# Side-chain swaps in a nanobody against an SML-like lectin

The target was the L-rhamnose-binding lectin SML-like from Syngnathidae, possibly a single domain of it.

Target sequence: MDSYCFRLSVALVLAATSLLQTSAFTVNHGEQMTTCDLYPMNIHHLQCDHGVITVRQALYGRASSHICAEGKSPRELANVKCSRPGTTEQLKKSCDGKSMCEVAIDDFRTPDPCVDTFKYLQTNFSCLPAVTCVVCEESEAHLYCEHGQVIFVFGADFGRRDQTTCARQKPRSEIQNAQCLHPTDIVAMRCNGKKSCRIMASRDVFGEPCEGTYKYLEVSYTCHYPGQDF

Starting nanobody: QVQLQESGGGLVQAGGSLRLSCAASGSGFIIGGAGWYRQAPGKEREFVAAIFWNGEIEYRDSVKGRFTISRDNAKNTVYLQMNSLKPEDTAVYYCAAQLQVGGLQDLYWGQGTQVTVSS

The predicted pose of the binder on its target:
């Protein structure tokens, strides 16, 4: 077997929480984190106990006079229309598909969206189940969703990050380079929005990042119902 | 309700030492980064020392080599060991901590403890 997938499924979460019939799309999996931009305790920490982070919306600025308000003057809190463009996209780039993510608020301060306003970083996100598939070079990946759901790919890499994955009966010279990192958008571009997707884990599809190294495709994705943006 | 309580302040002669403690009480929270700030009469509150989620530590330049921050996660307590104290270290010292309660991470402050360094 030259491919396999690991699931962190909703069923494991439901079993732990008394198997509620929650196929009714309880999109109430939303979490919110707010971090006051107070030097130096301004590390924004997101974490999923189960599943992976999917950022929905993020704000660097101020949308409320009551959040992060202790010890601040009314002038510092008055502008509640303060929002840095591009914050959501930057959070998604840093955190989507991870079980835990830390970002420094320093990375969001420039350009300053509103001078003299005390700001915070607030992120709305969901913790979604994830499937991780490992597919050895020259084998076919099969991404699949059940129950009318469609694929959303968090990320994929066609390379080698250890000496044990896809290593059976391989010469040491072909597995010794564990620094073959080749992130790719190809799996997402071909598979997102489909119920089922097949891709050959080959150099013809992904290119040759590390000549002489026997590679594998690693894909992380979730299944979700069409028409719901997570 | 989560509360932070400082202790260990007092009067000390220049060159002396004090150890401040900050204990978090309550339940249903996770402690992230924590640190110490101070405020002298007529001045703005200023940063002294912090210890972050990942264990990294930062000090105000004027206290480097004299102050040491540490924490005991089992006791939900952060410490500030202050050595070689100077009269300019006289201030109210405040503990601050990032606490995660439910889905909200916010900054909480203690009531402050007075440190007075006599010459």
């Amino acid at each position: 077997m030259d491919s396999y997938c690991f699931r962190l499924s909703v069923a494991l979460v439901l079993a732990a929480t008394s198997l509620l019939q929650t196929s009714a799309f309880t999109v109430n999996h939303g979490e919110q984190m707010t971090t006051c931009d107070l030097y130096p305790m301004n590390i924004h920490h997101l974490q999923c106990d189960h599943g992976v982070i999917t950022v929905r919306q993020a704000l660097y600025g101020r949308a409320s006079s009551h959040i992060c308000a202790e010890g601040k003057s009314p002038r510092e809190l008055a502008n509640v229309k303060c929002s840095r463009p591009g914050t959501t996209e930057q959070l998604k780039k840093s955190c989507d598909g991870k079980s835990m993510c830390e970002v420094a608020i320093d990375d969001f301060r420039t350009p300053d969206p509103c001078v003299d306003t005390f700001k915070y970083l607030q992120t709305n996100f969901s913790c979604l189940p994830a499937v991780t598939c490992v597919v050895c070079e020259e084998s076919e990946a099969h991404l699949y969703c059940e129950h009318g759901q469609v694929i959303f790919v968090f990320g994929a890499d066609f390379g080698r990050r250890d000496q044990t994955t896809c290593a059976r009966q391989k010469p040491r010279s072909e597995i010794q380079n564990a620094q073959c990192l080749h992130p790719t958008d190809i799996v997402a571009m071909r598979c997102n929005g489909k119920k089922s997707c097949r891709i050959m884990a080959s150099r013809d599809v992904f290119g040759e990042p590390c000549e002489g190294t026997y590679k594998y495709l690693e894909v992380s994705y979730t299944c979700h119902y069409p028409g719901q943006d997570f | 309700q989560v509360q932070l309580q400082e202790s260990g302040g007092g009067l000390v002669q220049a060159g002396g030492s004090l150890r401040l403690s900050c204990a978090a009480s309550g339940s249903g929270f996770i402690i992230g980064g924590a640190g110490w700030y101070r405020q002298a009469p007529g001045k703005e509150r200023e940063f002294v020392a912090a210890i972050f989620w990942n264990g990294e530590i930062e000090y105000r330049d004027s206290v480097k080599g004299r102050f040491t921050i540490s924490r005991d996660n089992a006791k939900n307590t952060v410490y500030l060991q202050m050595n070689s104290l100077k009269p300019e270290d006289t201030a109210v010292y405040y503990c601050a901590a990032q606490l995660q309660v439910g889905g909200l991470q916010d900054l909480y402050w203690g009531q402050g403890t007075q440190v007075t360094v006599s010459s």

All structures and outcomes here were computed, and none was checked at the bench.

## Step 1: G33Y+E58L+D106Q

With each chain numbered sequentially, the binder's G33 in CDR1 grazed target M41, and D106 in CDR3 grazed target T34. E58 in CDR2 hydrogen-bonded to target Y39 and lay against P40.

Together, these swaps left predicted binding about where it was, so the starting design remained the running best. Y33 met target P40 and Q106 met target C36, while L58 made no lasting contact. The nanobody shifted, gaining contacts with target I43 and T34, but its framework residues Y37 and F47 lost part of their hold on the target's Y39–M41 loop. Gains and losses may have cancelled.

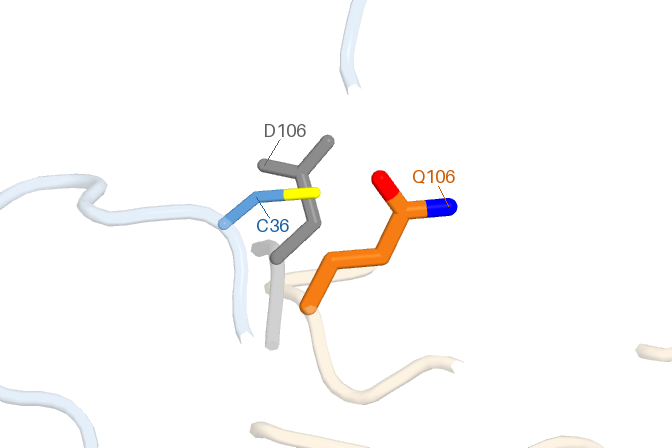
D106Q beside target C36, with the old binder laid onto the new pose, the old side chain gray, the new one orange and the target blue. Dashes in these pictures mark polar contacts in a single prediction; only those that persist from model to model count as bonds in the text.

## Step 2: E58A+L107M

Alanine removed the carboxylate through which binder E58 bonded to target Y39. In CDR3, L107 had rested on target C36 and L38.

The thing to know about E58A+L107M was that it hardly altered the modelled interaction, and it was not kept. A58 had no stable partner, and M107 lay on target L38 and M41 in a shifted pose. Losing E58 had twice carried no net cost, suggesting that its hydrogen bond was dispensable or readily compensated.

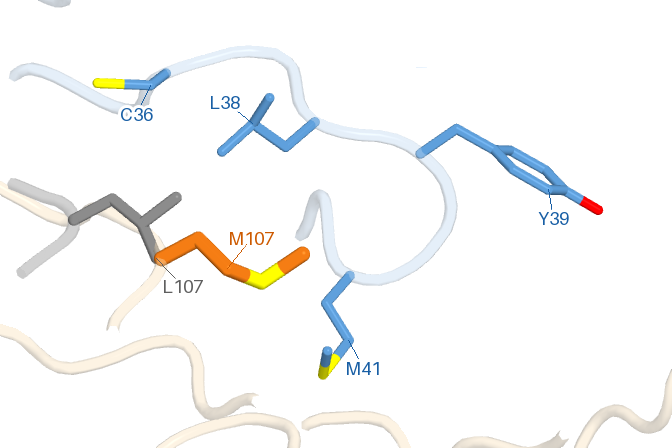
L107M with target C36, L38, Y39 and M41.

## Step 3: G32L

The binder's G32, in CDR1, had no persistent contact with the target.

Carrying G32L, the nanobody was predicted to be a stronger binder, and it became the running best. The leucine settled against H45 on a target strand. Nearby, binder F52 moved from target P40 to I43 and binder W53 reached target M100, although the E58 hydrogen bond was lost. A nonpolar side chain probably helped by covering a histidine ring that glycine could not reach.

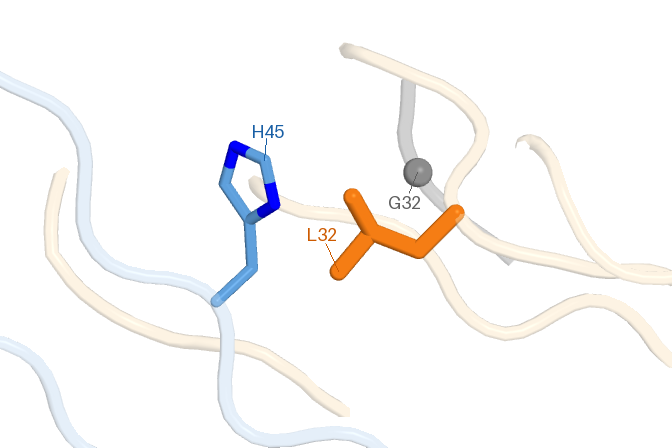
G32L next to target H45.

## Step 4: Q100Y+G103N

Both swaps fell in CDR3, where Q100 lay against target M33 and G103 made a main-chain hydrogen bond with the backbone of target T34.

With Q100Y+G103N, the binder was predicted to hold the target far less firmly, and the pair was dropped. No reliable pose emerged, so there were no new contacts to interpret. Either swap might have disturbed the fit of CDR3 along the target strand.

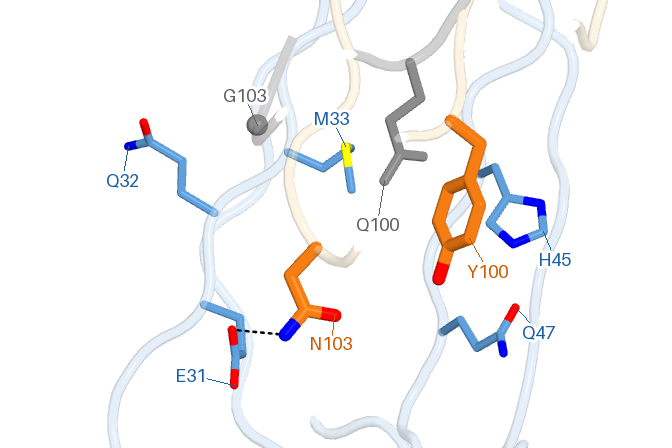
Q100Y+G103N with target E31, Q32, M33, H45 and Q47.

## Step 5: A34V+G35D+A96G

Three small binder residues, A34 and G35 in CDR1 and A96 in CDR3, each just brushed target M41.

Set against the running best, this combination underperformed by a wide margin in the prediction and was discarded. V34 and G96 remained marginal contacts, whereas D35 pressed on target P40 and M41, and binder F52 lost M41. A carboxylate against those nonpolar side chains was a plausible culprit, since burying charge is costly, but G35D was never tested alone.

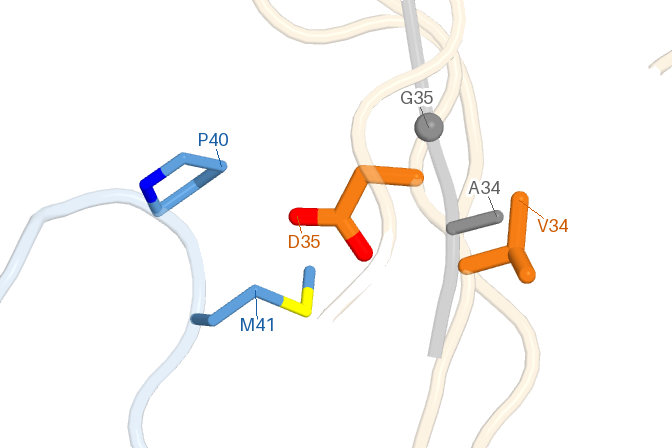
G35D+A34V near target P40 and M41.

## Step 6: Q98W+Q100L+G102W

In CDR3, Q98 touched target M41 and hydrogen-bonded to the backbone of target I43. Binder Q100 sat on target M33, which binder G102 only skimmed.

These swaps greatly weakened predicted binding and were not carried forward. The complex was too uncertain to read. Tryptophan could not have reproduced the geometry of the Q98 amide, and two indoles may have crowded the loop, though the loss of Q100 could equally have mattered.

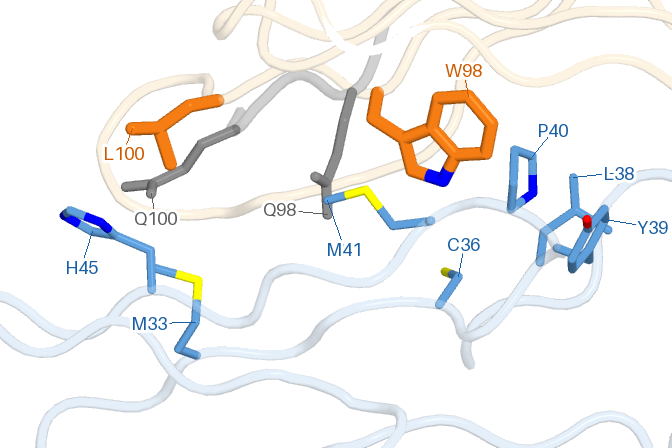
Q98W+Q100L among target residues including M33, M41 and H45.

## Step 7: Q98Y+Q100V+L104K

The same two glutamines, Q98 at target M41 and I43 and Q100 at target M33, were replaced along with L104, a CDR3 residue resting on target T34.

What mattered about this trio was that it severely weakened the modelled interaction, leaving the G32L design in place. Again there was no trustworthy pose. All three variants that had replaced binder Q100 ended this way, hinting that this glutamine supported the CDR3 arrangement, although other swaps always accompanied its loss.

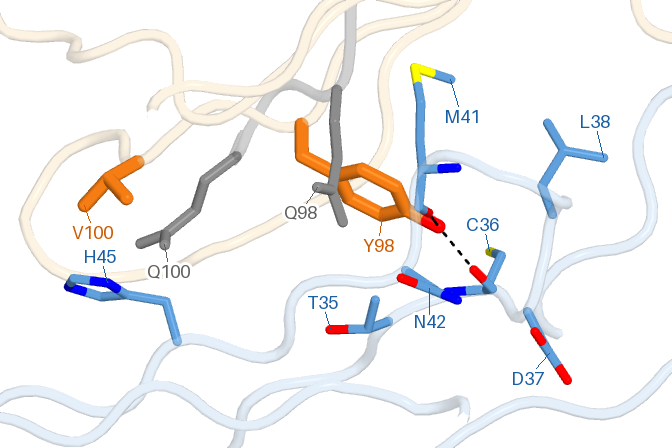
Q98Y+Q100V among target residues including C36, M41, N42 and H45.

## Step 8: G103H

The binder's G103 paired with target T34 purely through backbone atoms.

Carrying G103H, the nanobody was expected to bind much like the running best, so glycine stayed. H103 preserved the pairing and added a hydrogen bond to the backbone of target Q32, which may have done little more than replace a bond to water. The position evidently had room for a side chain, making Q100Y the likelier problem in step 4.

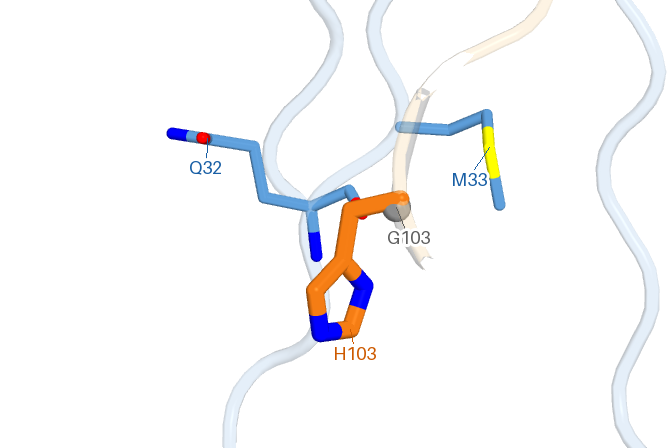
G103H beside target Q32 and M33.

## Step 9: F52L

In CDR2, F52 lay across target M41 and I43.

With F52L, the modelled binder held the target about as firmly, and the swap was not adopted. Leucine reached the same two residues. This greasy patch seemed to accept a branched aliphatic side chain as readily as an aromatic ring.

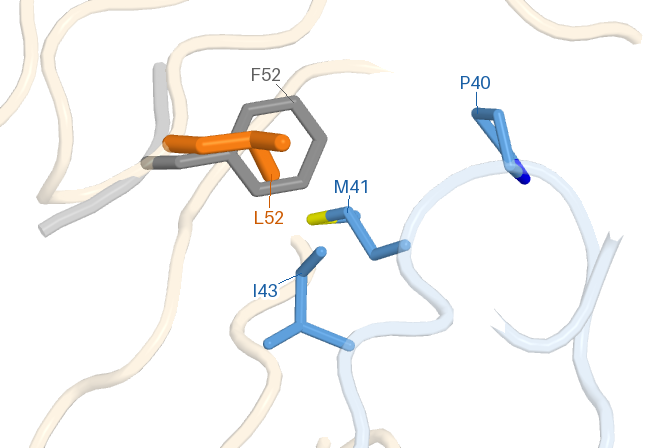
F52L with target P40, M41 and I43.

## Step 10: A50V+W53R+G103Y

In CDR2, A50 made glancing contact with target M41, and W53 leaned on target H45 and M100. In CDR3, G103 had its backbone bond to target T34.

In computed standing, this set roughly matched the running best and did not replace it. V50 contacted target P40 and M41, while R53 hydrogen-bonded to target H45 and formed a salt bridge with target E102. Y103 kept the backbone bond and lay on target Q32. The new polar contacts perhaps only repaid the loss of tryptophan packing.

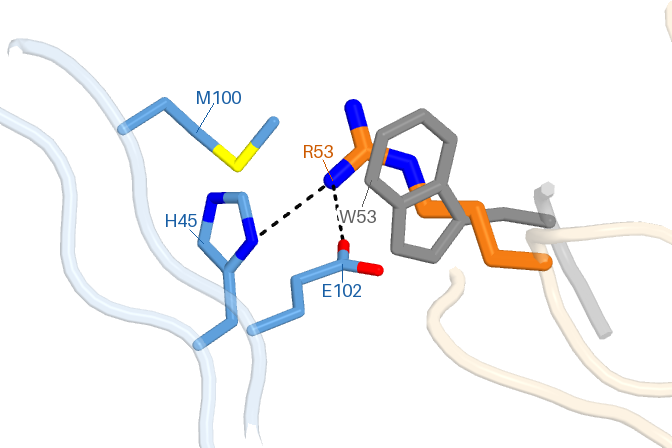
W53R with target H45, M100 and E102.

## Step 11: L32N

Binder L32, which covered target H45, gave way to a polar residue of similar size.

This single CDR1 swap weakened predicted binding, and leucine was retained. Asparagine scarcely reached the histidine. With both glycine and asparagine faring worse than leucine, nonpolar contact with that ring was the simplest explanation.

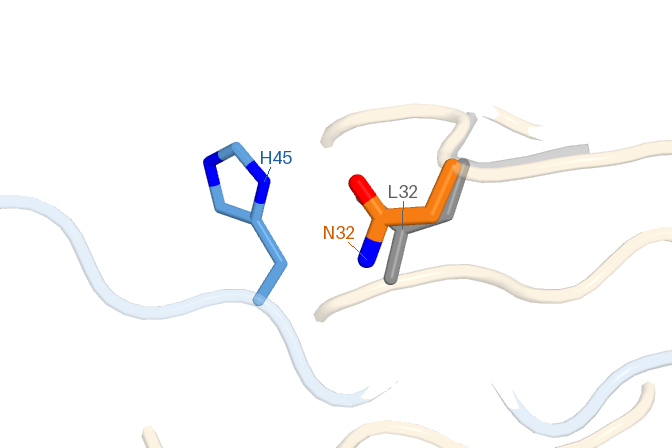
L32N next to target H45.

## Step 12: F52M+W53K+L104Q

Binder F52 had contacted target M41 and I43, W53 had contacted target H45 and M100, and L104 had rested on target T34.

The main point about these swaps was that they weakened the computed interaction, so none was kept. M52 held only target M41, K53 found no consistent partner, and Q104 merely brushed target Q32. The pose moved, separating binder L32 from target H45 and breaking the backbone bond between binder G103 and target T34. Giving up nonpolar packing in two loops at once probably loosened the fit.

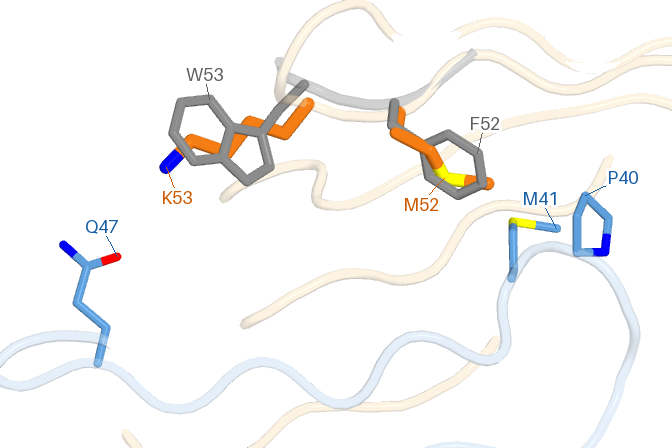
F52M+W53K with target P40, M41 and Q47, the old binder laid onto the new pose.

## Step 13: G33R+N54R+E56R

Arginines replaced three residues that had little contact. G33 in CDR1 skimmed target M41, N54 in CDR2 skimmed target E102, and nearby binder E56 touched nothing consistently.

Carrying all three, the nanobody was predicted to bind more strongly and became the running best. R33 lay against target M41 and R54 against target M100, contacts that binder F52 and W53 respectively gave up, while R56 remained unengaged. Arginine's long aliphatic stem suits methionine, and positive charge near target E102 may have helped, but the contributions could not be separated.

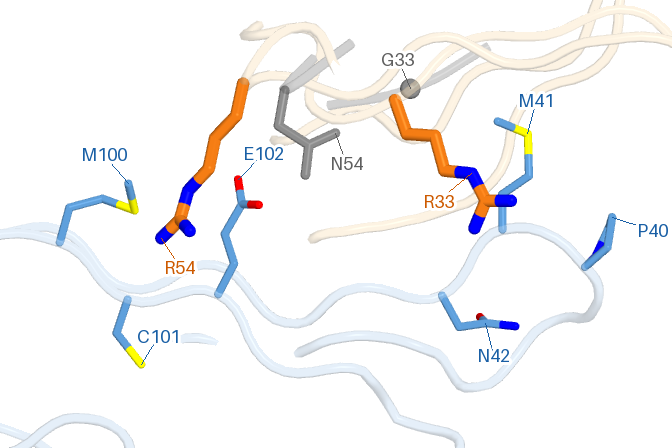
G33R+N54R with target P40, M41, N42, M100, C101 and E102.

## Step 14: R33G+A34M

In CDR1, R33, which had been resting on target M41, returned to glycine. Its neighbor A34 had only grazed the same methionine.

With R33G+A34M, the binder was predicted to hold the target more firmly, and both swaps were carried forward. Neither G33 nor M34 did more than brush target M41, so their direct contacts did not explain the gain. Around them, binder Y37 traded packing on target P40 and M41 for a hydrogen bond to the backbone of target Y39, while binder F47 met P40 and binder A50 met M41. The target loop may have seated better.

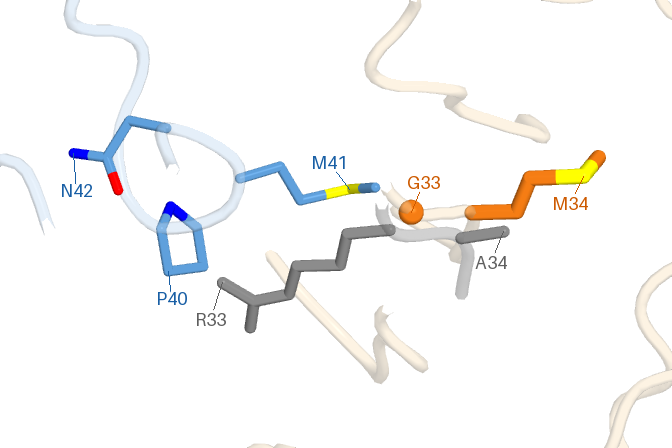
R33G+A34M near target P40, M41 and N42.

## The best design and what the target wanted

The best design in the series: QVQLQESGGGLVQAGGSLRLSCAASGSGFIILGMGWYRQAPGKEREFVAAIFWRGRIEYRDSVKGRFTISRDNAKNTVYLQMNSLKPEDTAVYYCAAQLQVGGLQDLYWGQGTQVTVSS

It differed from the start by G32L+A34M+N54R+E56R and ranked far above it in predicted binding, with a confidently modelled interface.

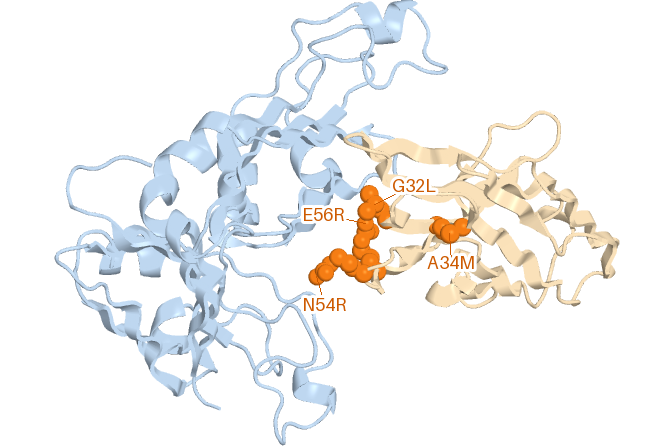
The whole final complex, with the target pale blue, the binder pale orange and the side chains of G32L+A34M+N54R+E56R as orange spheres.

The predictions favored a CDR3 paired with the target's T34–C36 strand through the backbones of binder G103 and Q105. Position 103 tolerated histidine or tyrosine. Glutamine was the safe choice at binder 98, bonding to the backbone of target I43, and at binder 100, against target M33.

They also favored nonpolar cover, with binder L32 on target I43 and H45, phenylalanine or leucine at binder 52 on target M41 and I43, and binder L107 on target L38 and M41. Framework Y37 and F47 held the target's Y39–P40 stretch. Binder R54 finished against target M100 and salt-bridged to E102, although its benefit was never isolated and a similar bridge from binder 53 came with no net gain.

The predictions disfavored glycine or asparagine at binder 32. They also went against combinations that replaced Q98 or Q100, put aspartate at binder 35 against target P40 and M41, or removed the binder's F52, W53 and L104 together.